The target is a DUF4352 domain-containing protein from Halobacteria.

Target sequence: MGDPGTSGTSDGTSGTSDGTSGTSDGTSGTSDGTSGDNNVRTHQMGESFTVGDEGQSIEYNVQDAYSTSYISGPIERQEADGQYIILTLSMENVGDESVDITTNHFTMVDSQDRTFDASSEQTLWVESDPRIQVEGVSFEQLQPGITTEGAVVFQVPEGASEIQFKVEPTGPFSNADEHYVELELEQLEE

Starting nanobody, numbered sequentially along the chain: QVQLVESGGGLVRTGGSLRLSCAASGSVNIYSFYKWYRQAPGLQREWIATIYTPEWMRYASSVEGRFTGSRENEETVYLYLNNLEPEDTAVYYCEVVNLLQVARYWGQGTQVTVSS

Predicted structure:
Amino acid sequence: MGDPGTSGTSDGTSGTSDGTSGTSDGTSGTSDGTSGDNNVRTHQMGESFTVGDEGQSIEYNVQDAYSTSYISGPIERQEADGQYIILTLSMENVGDESVDITTNHFTMVDSQDRTFDASSEQTLWVESDPRIQVEGVSFEQLQPGITTEGAVVFQVPEGASEIQFKVEPTGPFSNADEHYVELELEQLEE
Amino acid sequence: QVQLVESGGGLVRTGGSLRLSCAASGSVNIYSFYKWYRQAPGLQREWIATIYTPEWMRYASSVEGRFTGSRENEETVYLYLNNLEPEDTAVYYCEVVNLLQVARYWGQGTQVTVSS
């Protein structure tokens, strides 16, 4: 199968030009040091950053972050137990090997250090929600130099606060760095 | 399981029109919706349309205004291709998404060739 994760265009989302920009990683002082770990990096929405190494590197850019109590389907809607958080992001393979993309590399962490895995079910359901313009992230193989956009859905408790998006490296050999994105949630209009 | 068969492709002149069909056999229901994609030689597959219900469809900007989807029933959708251009030459694929089963199924595609 090809690359179904885009809304019909891989037209170089704003975050993919020159890709590794904010990730000119070789820079001194790039440890981010937020937790005292040399391998922890914290990013902002709209900032491009690269995850991975060894020829399997994906450049991410989190474009939007929404909260909502439901995801709309064609017939009925899915109500959250708590709240849904819907992220839209671009992903560019800036390495030289094909990379398998799934939601298994995405989690959320709240202020109480609780983690929440991406919901594959709600990530599929979001494709039918007219408020969201991109397809849900599903398994796909991203070829070198290709950019795709996708949505990822999480279900978190109503009271969860200071939620961060965590991206882990793809591939079996990339395990060192942790990348977090601070989110500015916008309530999704009805 | 679901099997999809696309049909209606062919050779057409620039400015011409075609109607593509996608027929599903197997377990589809009111929670199923259909997507159309295309892939030109040497290019990555491109999403072009989603048909949620008989009244609700969404299109990629590259084809909006020229292509129109429709849904006859739970098992059959169409894609009307109008004002075709050579760059529309591709294999067109249909996908059905079943929200209850959390599953996707693809057809084998139908070739559209637009000549100058």

All structures and outcomes here were computed rather than measured, with each change judged by how a model rated the predicted interface.

The first mutant was Y31M, in the binder's CDR1, where Tyr31 rested against the target's Glu76 and Trp125. It outperformed the starting design in silico and became the incumbent, the design to beat. Met31 kept those partners and also reached the target's Gly73, Pro74 and Ile75. The pose shifted, bringing the binder's Phe33 against target Pro74 and Glu127, although binder Arg58 lost its hydrogen bonds to the target backbone. A flexible methionine probably followed this loop more closely than a rigid ring could.

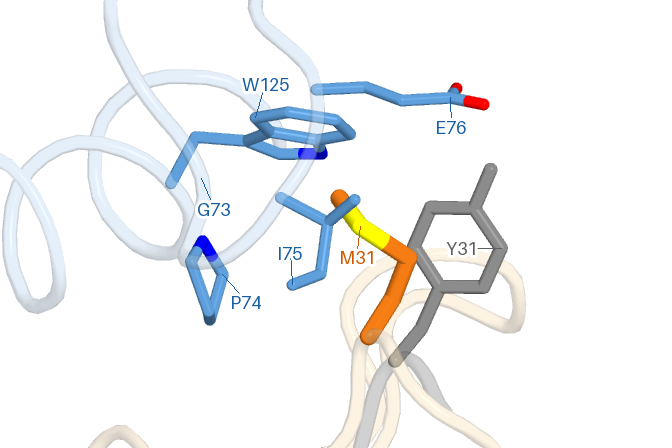
Y31M beside target Gly73, Pro74, Ile75, Glu76 and Trp125, with the old side chain in gray, the new one in orange and the target's residues in blue. Only one of the repeated predictions is pictured each time, with dashes for its possible hydrogen bonds; the discussion ignores those that don't recur across predictions.

W56Y altered a CDR2 tryptophan that lay on the target's Pro130. This mutant underperformed in silico and was dropped. Tyr56 still met the proline, but the binder's Met31 slipped off target Gly73. Aromatic rings stack well on proline, and the smaller ring may have offered less surface in this pose.

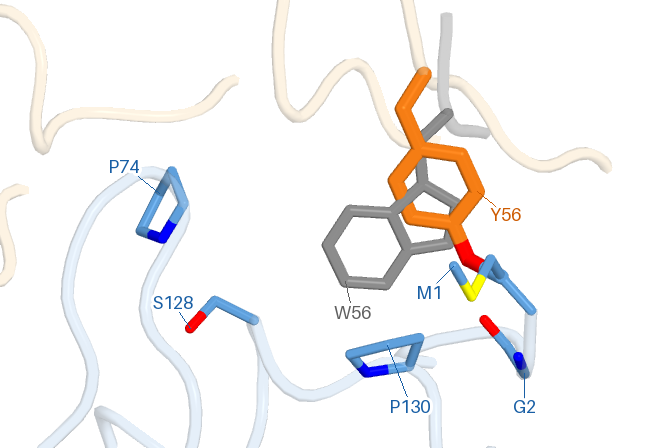
W56Y with target Pro74, Ser128 and Pro130.

W56L+L99V changed the same tryptophan along with Leu99 in CDR3, which touched the target's Pro74, Leu124 and Trp125 and made a backbone hydrogen bond to Trp125. The pair underperformed the incumbent by a wide margin, and the model could not place the binder with confidence. Both changes trimmed hydrophobic side chains at the interface, but their effects could not be separated.

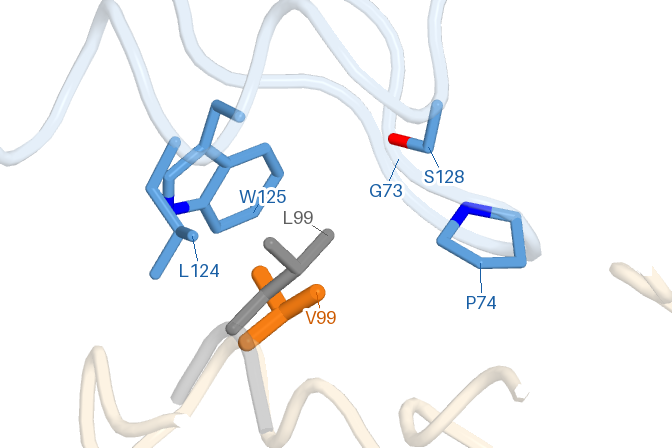
L99V laid onto the earlier design's pose, near target Pro74, Leu124 and Trp125.

In CDR2, Y52S replaced a tyrosine that leaned on the target's Ser128 and hydrogen-bonded to the backbone of its Glu127. The mutant outperformed the incumbent in silico and took its place. Ser52 only grazed target Pro74 and Ser128, but the binder settled differently. Its framework residues Gln44 and Trp47 gained hydrogen bonds to the target's Gln143 backbone and Glu135, respectively, while its Leu99 gave up the bond to Trp125. Removing the bulky ring seems to have allowed a better fit elsewhere.

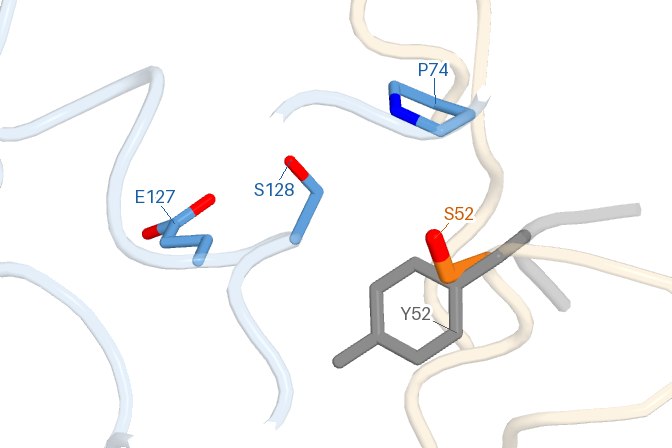
Y52S with target Pro74, Glu127 and Ser128.

V102L enlarged a CDR3 valine that sat against the target's Glu121. In silico it performed on a par with the incumbent, so valine stayed. Leu102 touched the same glutamate and found no new partner, suggesting that the extra carbon had little to do there.

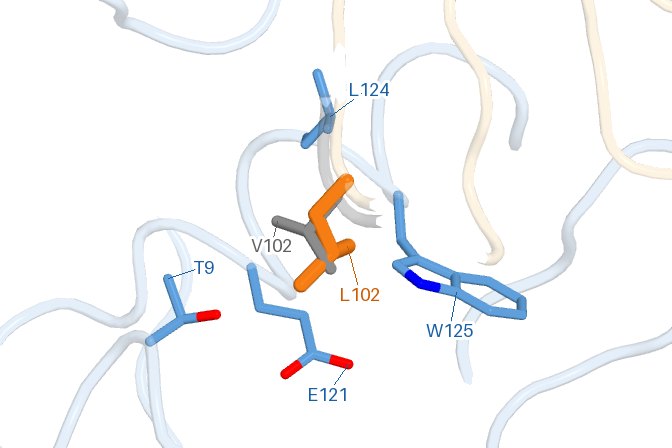
V102L near target Glu121, Leu124 and Trp125.

I30P+S52T combined a change in CDR1, where Ile30 contacted the target's Ile75, with one at the binder's lightly engaged Ser52. Together they outperformed the incumbent, and both were carried forward. Pro30 kept the contact with Ile75, and Thr52 now sat properly against target Ser128. Proline may have steadied the loop, and threonine's extra methyl group may have filled a small gap, but neither was tested alone.

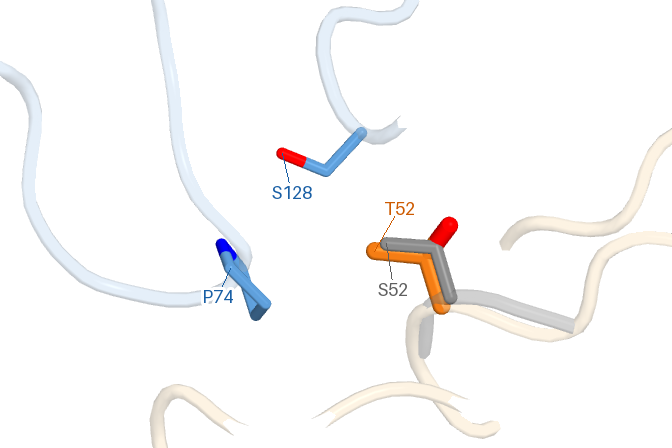
S52T with target Pro74 and Ser128.

W56Y was then tried on this new background, where the binder's Trp56 spanned the target's Ser128, Asp129 and Pro130. This time it roughly matched the incumbent in silico, and it was not adopted. Tyr56 held only Pro130. The contacts did not explain why a change that had hurt earlier was now tolerated.

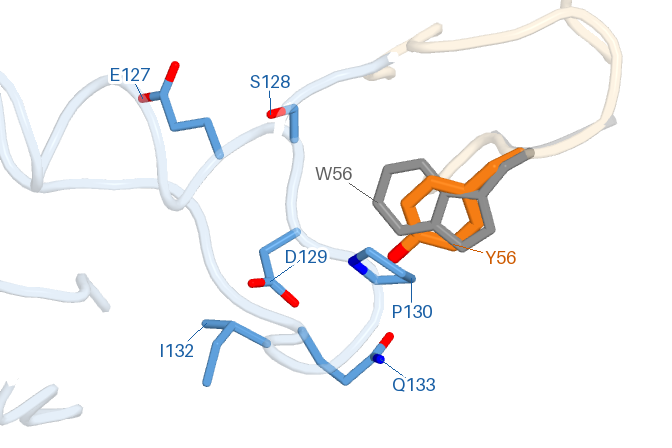
W56Y with target Ser128, Asp129 and Pro130.

S32T+K35Y changed two CDR1 residues: Ser32, which just brushed the target's Pro74, and Lys35, which formed salt bridges with its Glu127 and Glu135. The mutant underperformed severely, and no reliable pose emerged. Putting a large neutral ring where a positive charge had paired with acidic side chains was the likelier cause, though the threonine could have contributed.

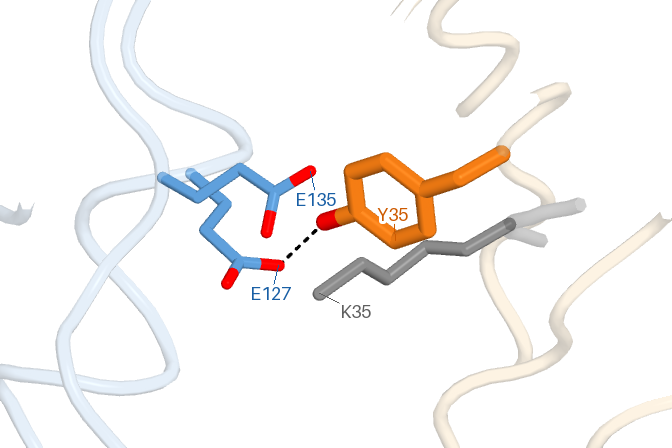
K35Y with target Glu127 and Glu135.

T52F put a phenylalanine in place of the binder threonine that rested on the target's Ser128. It heavily underperformed the incumbent in silico. Phe52 still touched Ser128, but the pose moved. The binder's Trp47 and Thr50 lost their hydrogen bonds to target Glu135, and its Arg58 lost one to the backbone of Glu127. Binder Leu99 regained the bond to Trp125 that it had made when position 52 was tyrosine. A ring here apparently pushed the binder toward its older, less favorable seating.

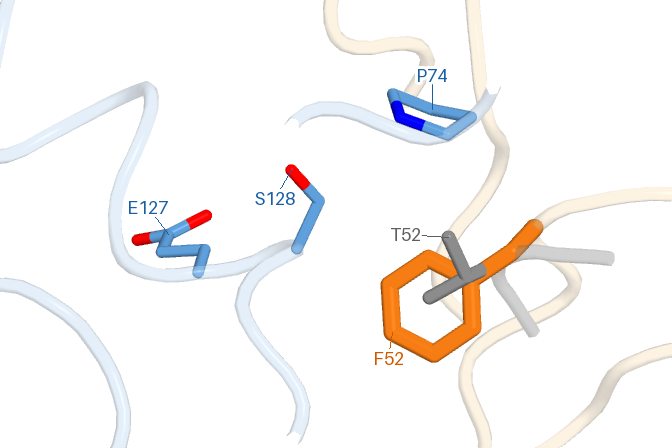
T52F with target Pro74, Glu127 and Ser128.

F33L replaced a CDR1 ring that lay across the target's Pro74, Glu127 and Ser128. The leucine version underperformed and was set aside. Leu33 reached only Ser128, and in the shifted pose the binder's Arg104 came away from target Leu124. The broad face of phenylalanine probably bridged the target's loop and helix in a way that leucine could not.

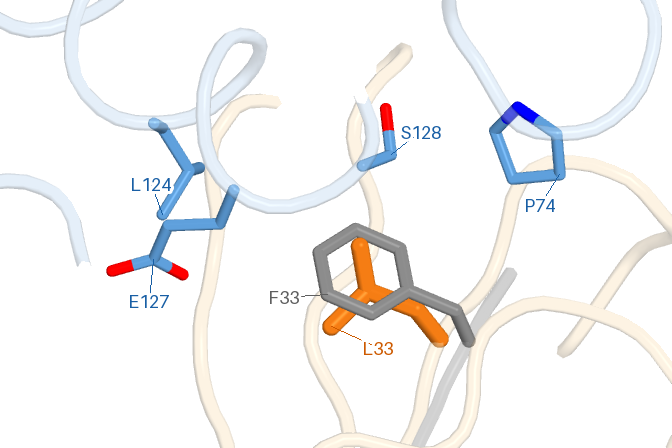
F33L with target Pro74, Leu124, Glu127 and Ser128.

W56Y+N98D paired another replacement of the tryptophan over target Ser128, Asp129 and Pro130 with a change at Asn98, a CDR3 residue with no consistent target contact. The mutant neither outperformed nor underperformed the incumbent, which stayed. Tyr56 again kept only Pro130, and Asp98 skimmed the target's Leu124. Since W56Y alone had been neutral on this background, the added charge seemed to matter little.

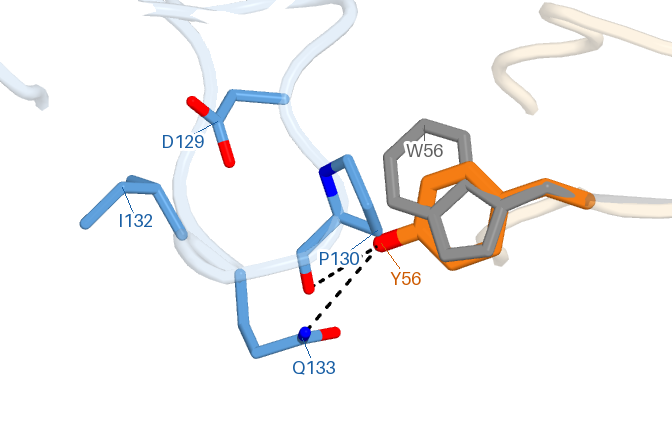
W56Y near target Asp129, Pro130, Ile132 and Gln133, with the old binder laid onto the new pose.

M31Y+F33I restored the binder's original tyrosine at Met31, which covered the target's Gly73 through Glu76 and Trp125, and replaced Phe33, which met target Pro74, Glu127 and Ser128. In silico, this combination underperformed by a long way. Tyr31 touched only Ile75 and Trp125, and Ile33 made just glancing contact with Pro74 and Glu127. The pose shifted, and binder Trp47 lost its hydrogen bond to target Glu135. Earlier comparisons had favored both Met31 and Phe33, so each change plausibly contributed.

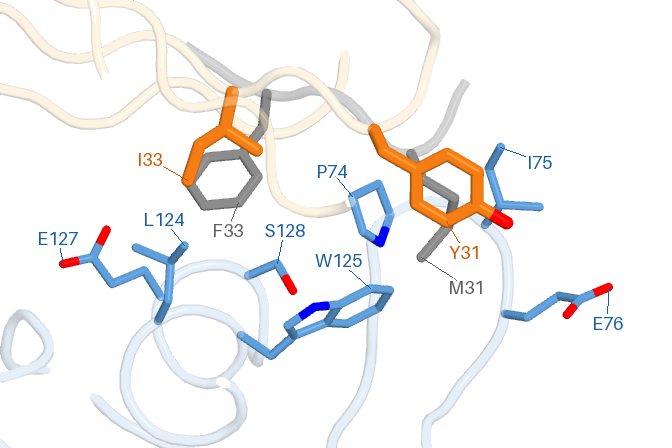
M31Y+F33I with target Pro74, Ile75, Glu76, Trp125, Glu127 and Ser128.

M31A+R58K shortened the same methionine and changed Arg58 in CDR2. That arginine hydrogen-bonded to the backbone of the target's Glu127 and Ile132, lay against its Gln133 and formed a salt bridge with its Glu135. The mutant underperformed the incumbent. In a shifted pose, Ala31 scarcely reached target Pro74 and Ile75. Lys58 kept the backbone bonds and added one to target Val134, but lacked the salt bridge. Either the lost packing or the lost charge pair could have been responsible.

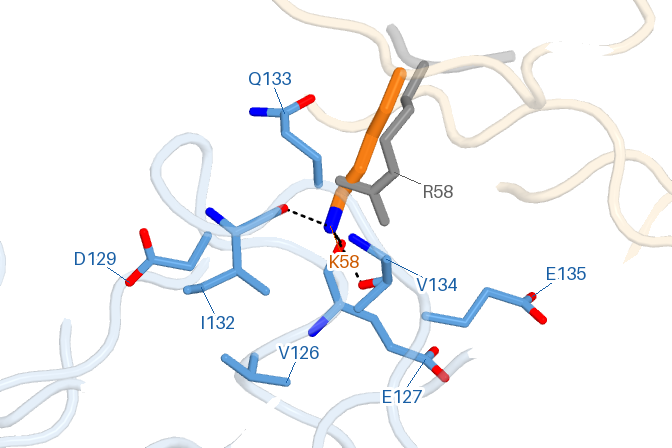
R58K with target Glu127, Ile132, Gln133, Val134 and Glu135.

R58E reversed the charge of that binder arginine, the partner of target Glu127, Ile132, Gln133 and Glu135. It underperformed in silico and was discarded. Glu58 made only faint contacts with the target's Asp129, Pro130, Ile132 and Gln133. As the pose moved, binder Thr50 lost its bond to Glu135, and binder Glu95 ended up near the like charge of target Glu127. Glutamate cannot donate hydrogen bonds to backbone carbonyls, and this acidic patch probably repelled it.

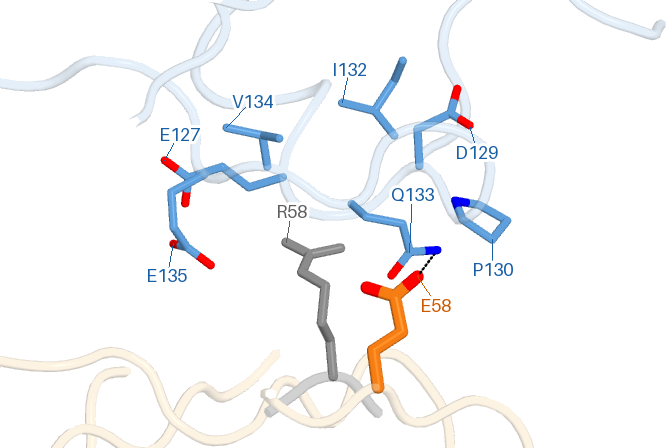
R58E with target Glu127, Asp129, Pro130, Ile132, Gln133 and Glu135.

T50S+L99F changed a CDR2 threonine that hydrogen-bonded to the target's Glu135 and the CDR3 leucine lying on target Leu124 and Trp125. The result was a steep underperformance, with the binder's placement left uncertain. Serine retains a hydroxyl, so crowding by the larger phenylalanine was a reasonable suspect, but neither change was isolated.

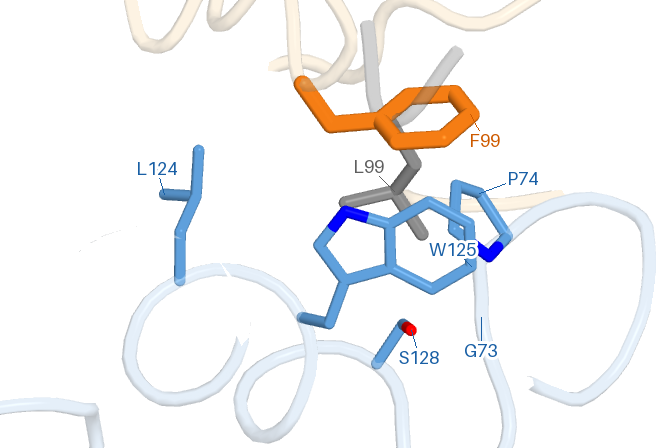
L99F near target Pro74, Leu124 and Trp125.

T50Y swapped that same hydrogen-bonding threonine, beside target Glu135, for a much larger residue. This mutant greatly underperformed the incumbent in silico. Tyr50 pressed against the target's Glu127 and Glu135 without keeping the bond. The pose shifted, and Glu135 also lost its hydrogen bond with binder Trp47 and its salt bridge with binder Arg58. The ring appeared to intrude on a closely fitted polar network.

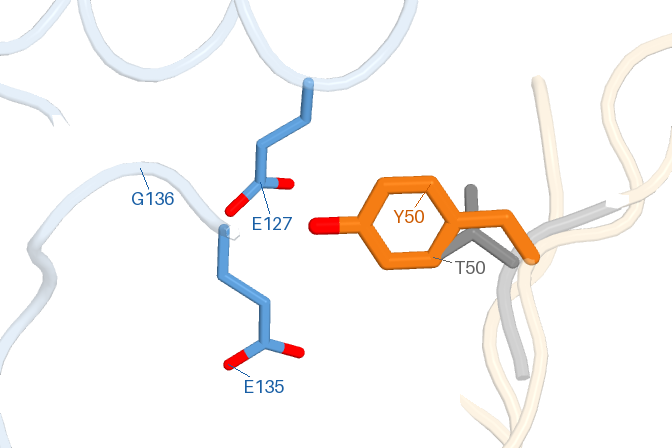
T50Y with target Glu127, Glu135 and Gly136.

L99I changed only the branching of the binder side chain against the target's Leu124 and Trp125. It underperformed, and leucine was kept. Ile99 touched the same residues, but the pose shifted, and target Leu124 traded its contact with binder Arg104 for one with Val102. Branching next to the backbone may have fitted this helix surface less well.

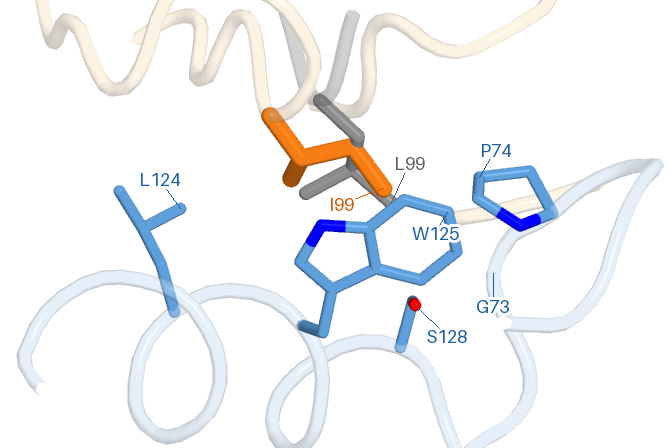
L99I near target Pro74, Leu124 and Trp125.

R104P replaced a CDR3 arginine that lay along the target's Leu124 and formed a salt bridge with its Glu127. The mutant underperformed drastically in silico, and the model found no convincing arrangement for the complex. Proline removed the charge and the long side chain, and it may also have distorted the binder's backbone.

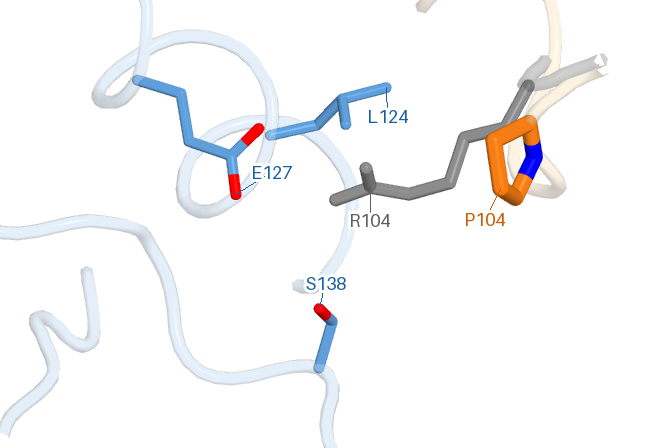
R104P laid onto the earlier design's pose, with target Leu124, Glu127 and Ser138.

The best design overall was the one reached with I30P+S52T, which differed from the start by I30P+Y31M+Y52T. It far outperformed the starting nanobody in silico, and its interface was predicted with confidence.

Final sequence: QVQLVESGGGLVRTGGSLRLSCAASGSVNPMSFYKWYRQAPGLQREWIATITTPEWMRYASSVEGRFTGSRENEETVYLYLNNLEPEDTAVYYCEVVNLLQVARYWGQGTQVTVSS

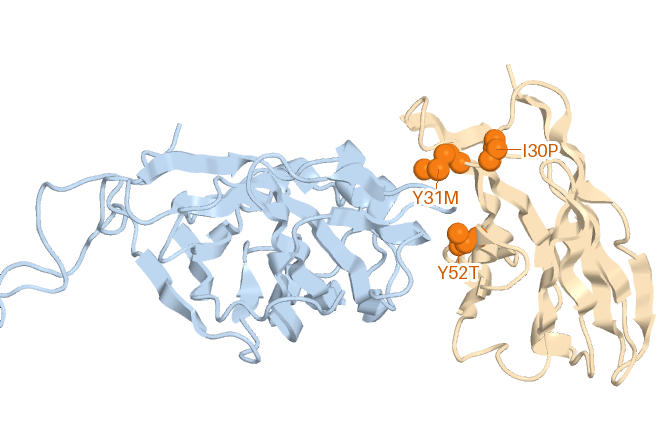
The whole final complex, with the target in pale blue, the binder in pale orange and the side chains that differ from the start as orange spheres.

For this target, the predictions favor a binder that meets Glu127 and Glu135 with positive charges and hydrogen bond donors. In the best design these came from the binder's Lys35, Arg58 and Arg104, supported by Trp47 and a compact Thr50, while its Gln44 bonded to the target backbone at Gln141 and Gln143. Around that polar center, the predictions favor nonpolar side chains of particular shapes: a flexible methionine at binder position 31 along the target's Gly73 to Glu76 loop, phenylalanine at 33 between target Pro74 and Ser128, and leucine at 99 on target Leu124 and Trp125. Binder position 52 does best with a small residue, serine or threonine, the latter tested together with Pro30.

There appears to be some latitude in the binder at 98 and 102, and at 56, where tyrosine could stand in for tryptophan on the best background. The predictions argue against aromatic rings at binder positions 50 and 52, an acid at 58, smaller aliphatic residues at 33, isoleucine at 99, and changes that strip the positive charges facing the target's glutamates.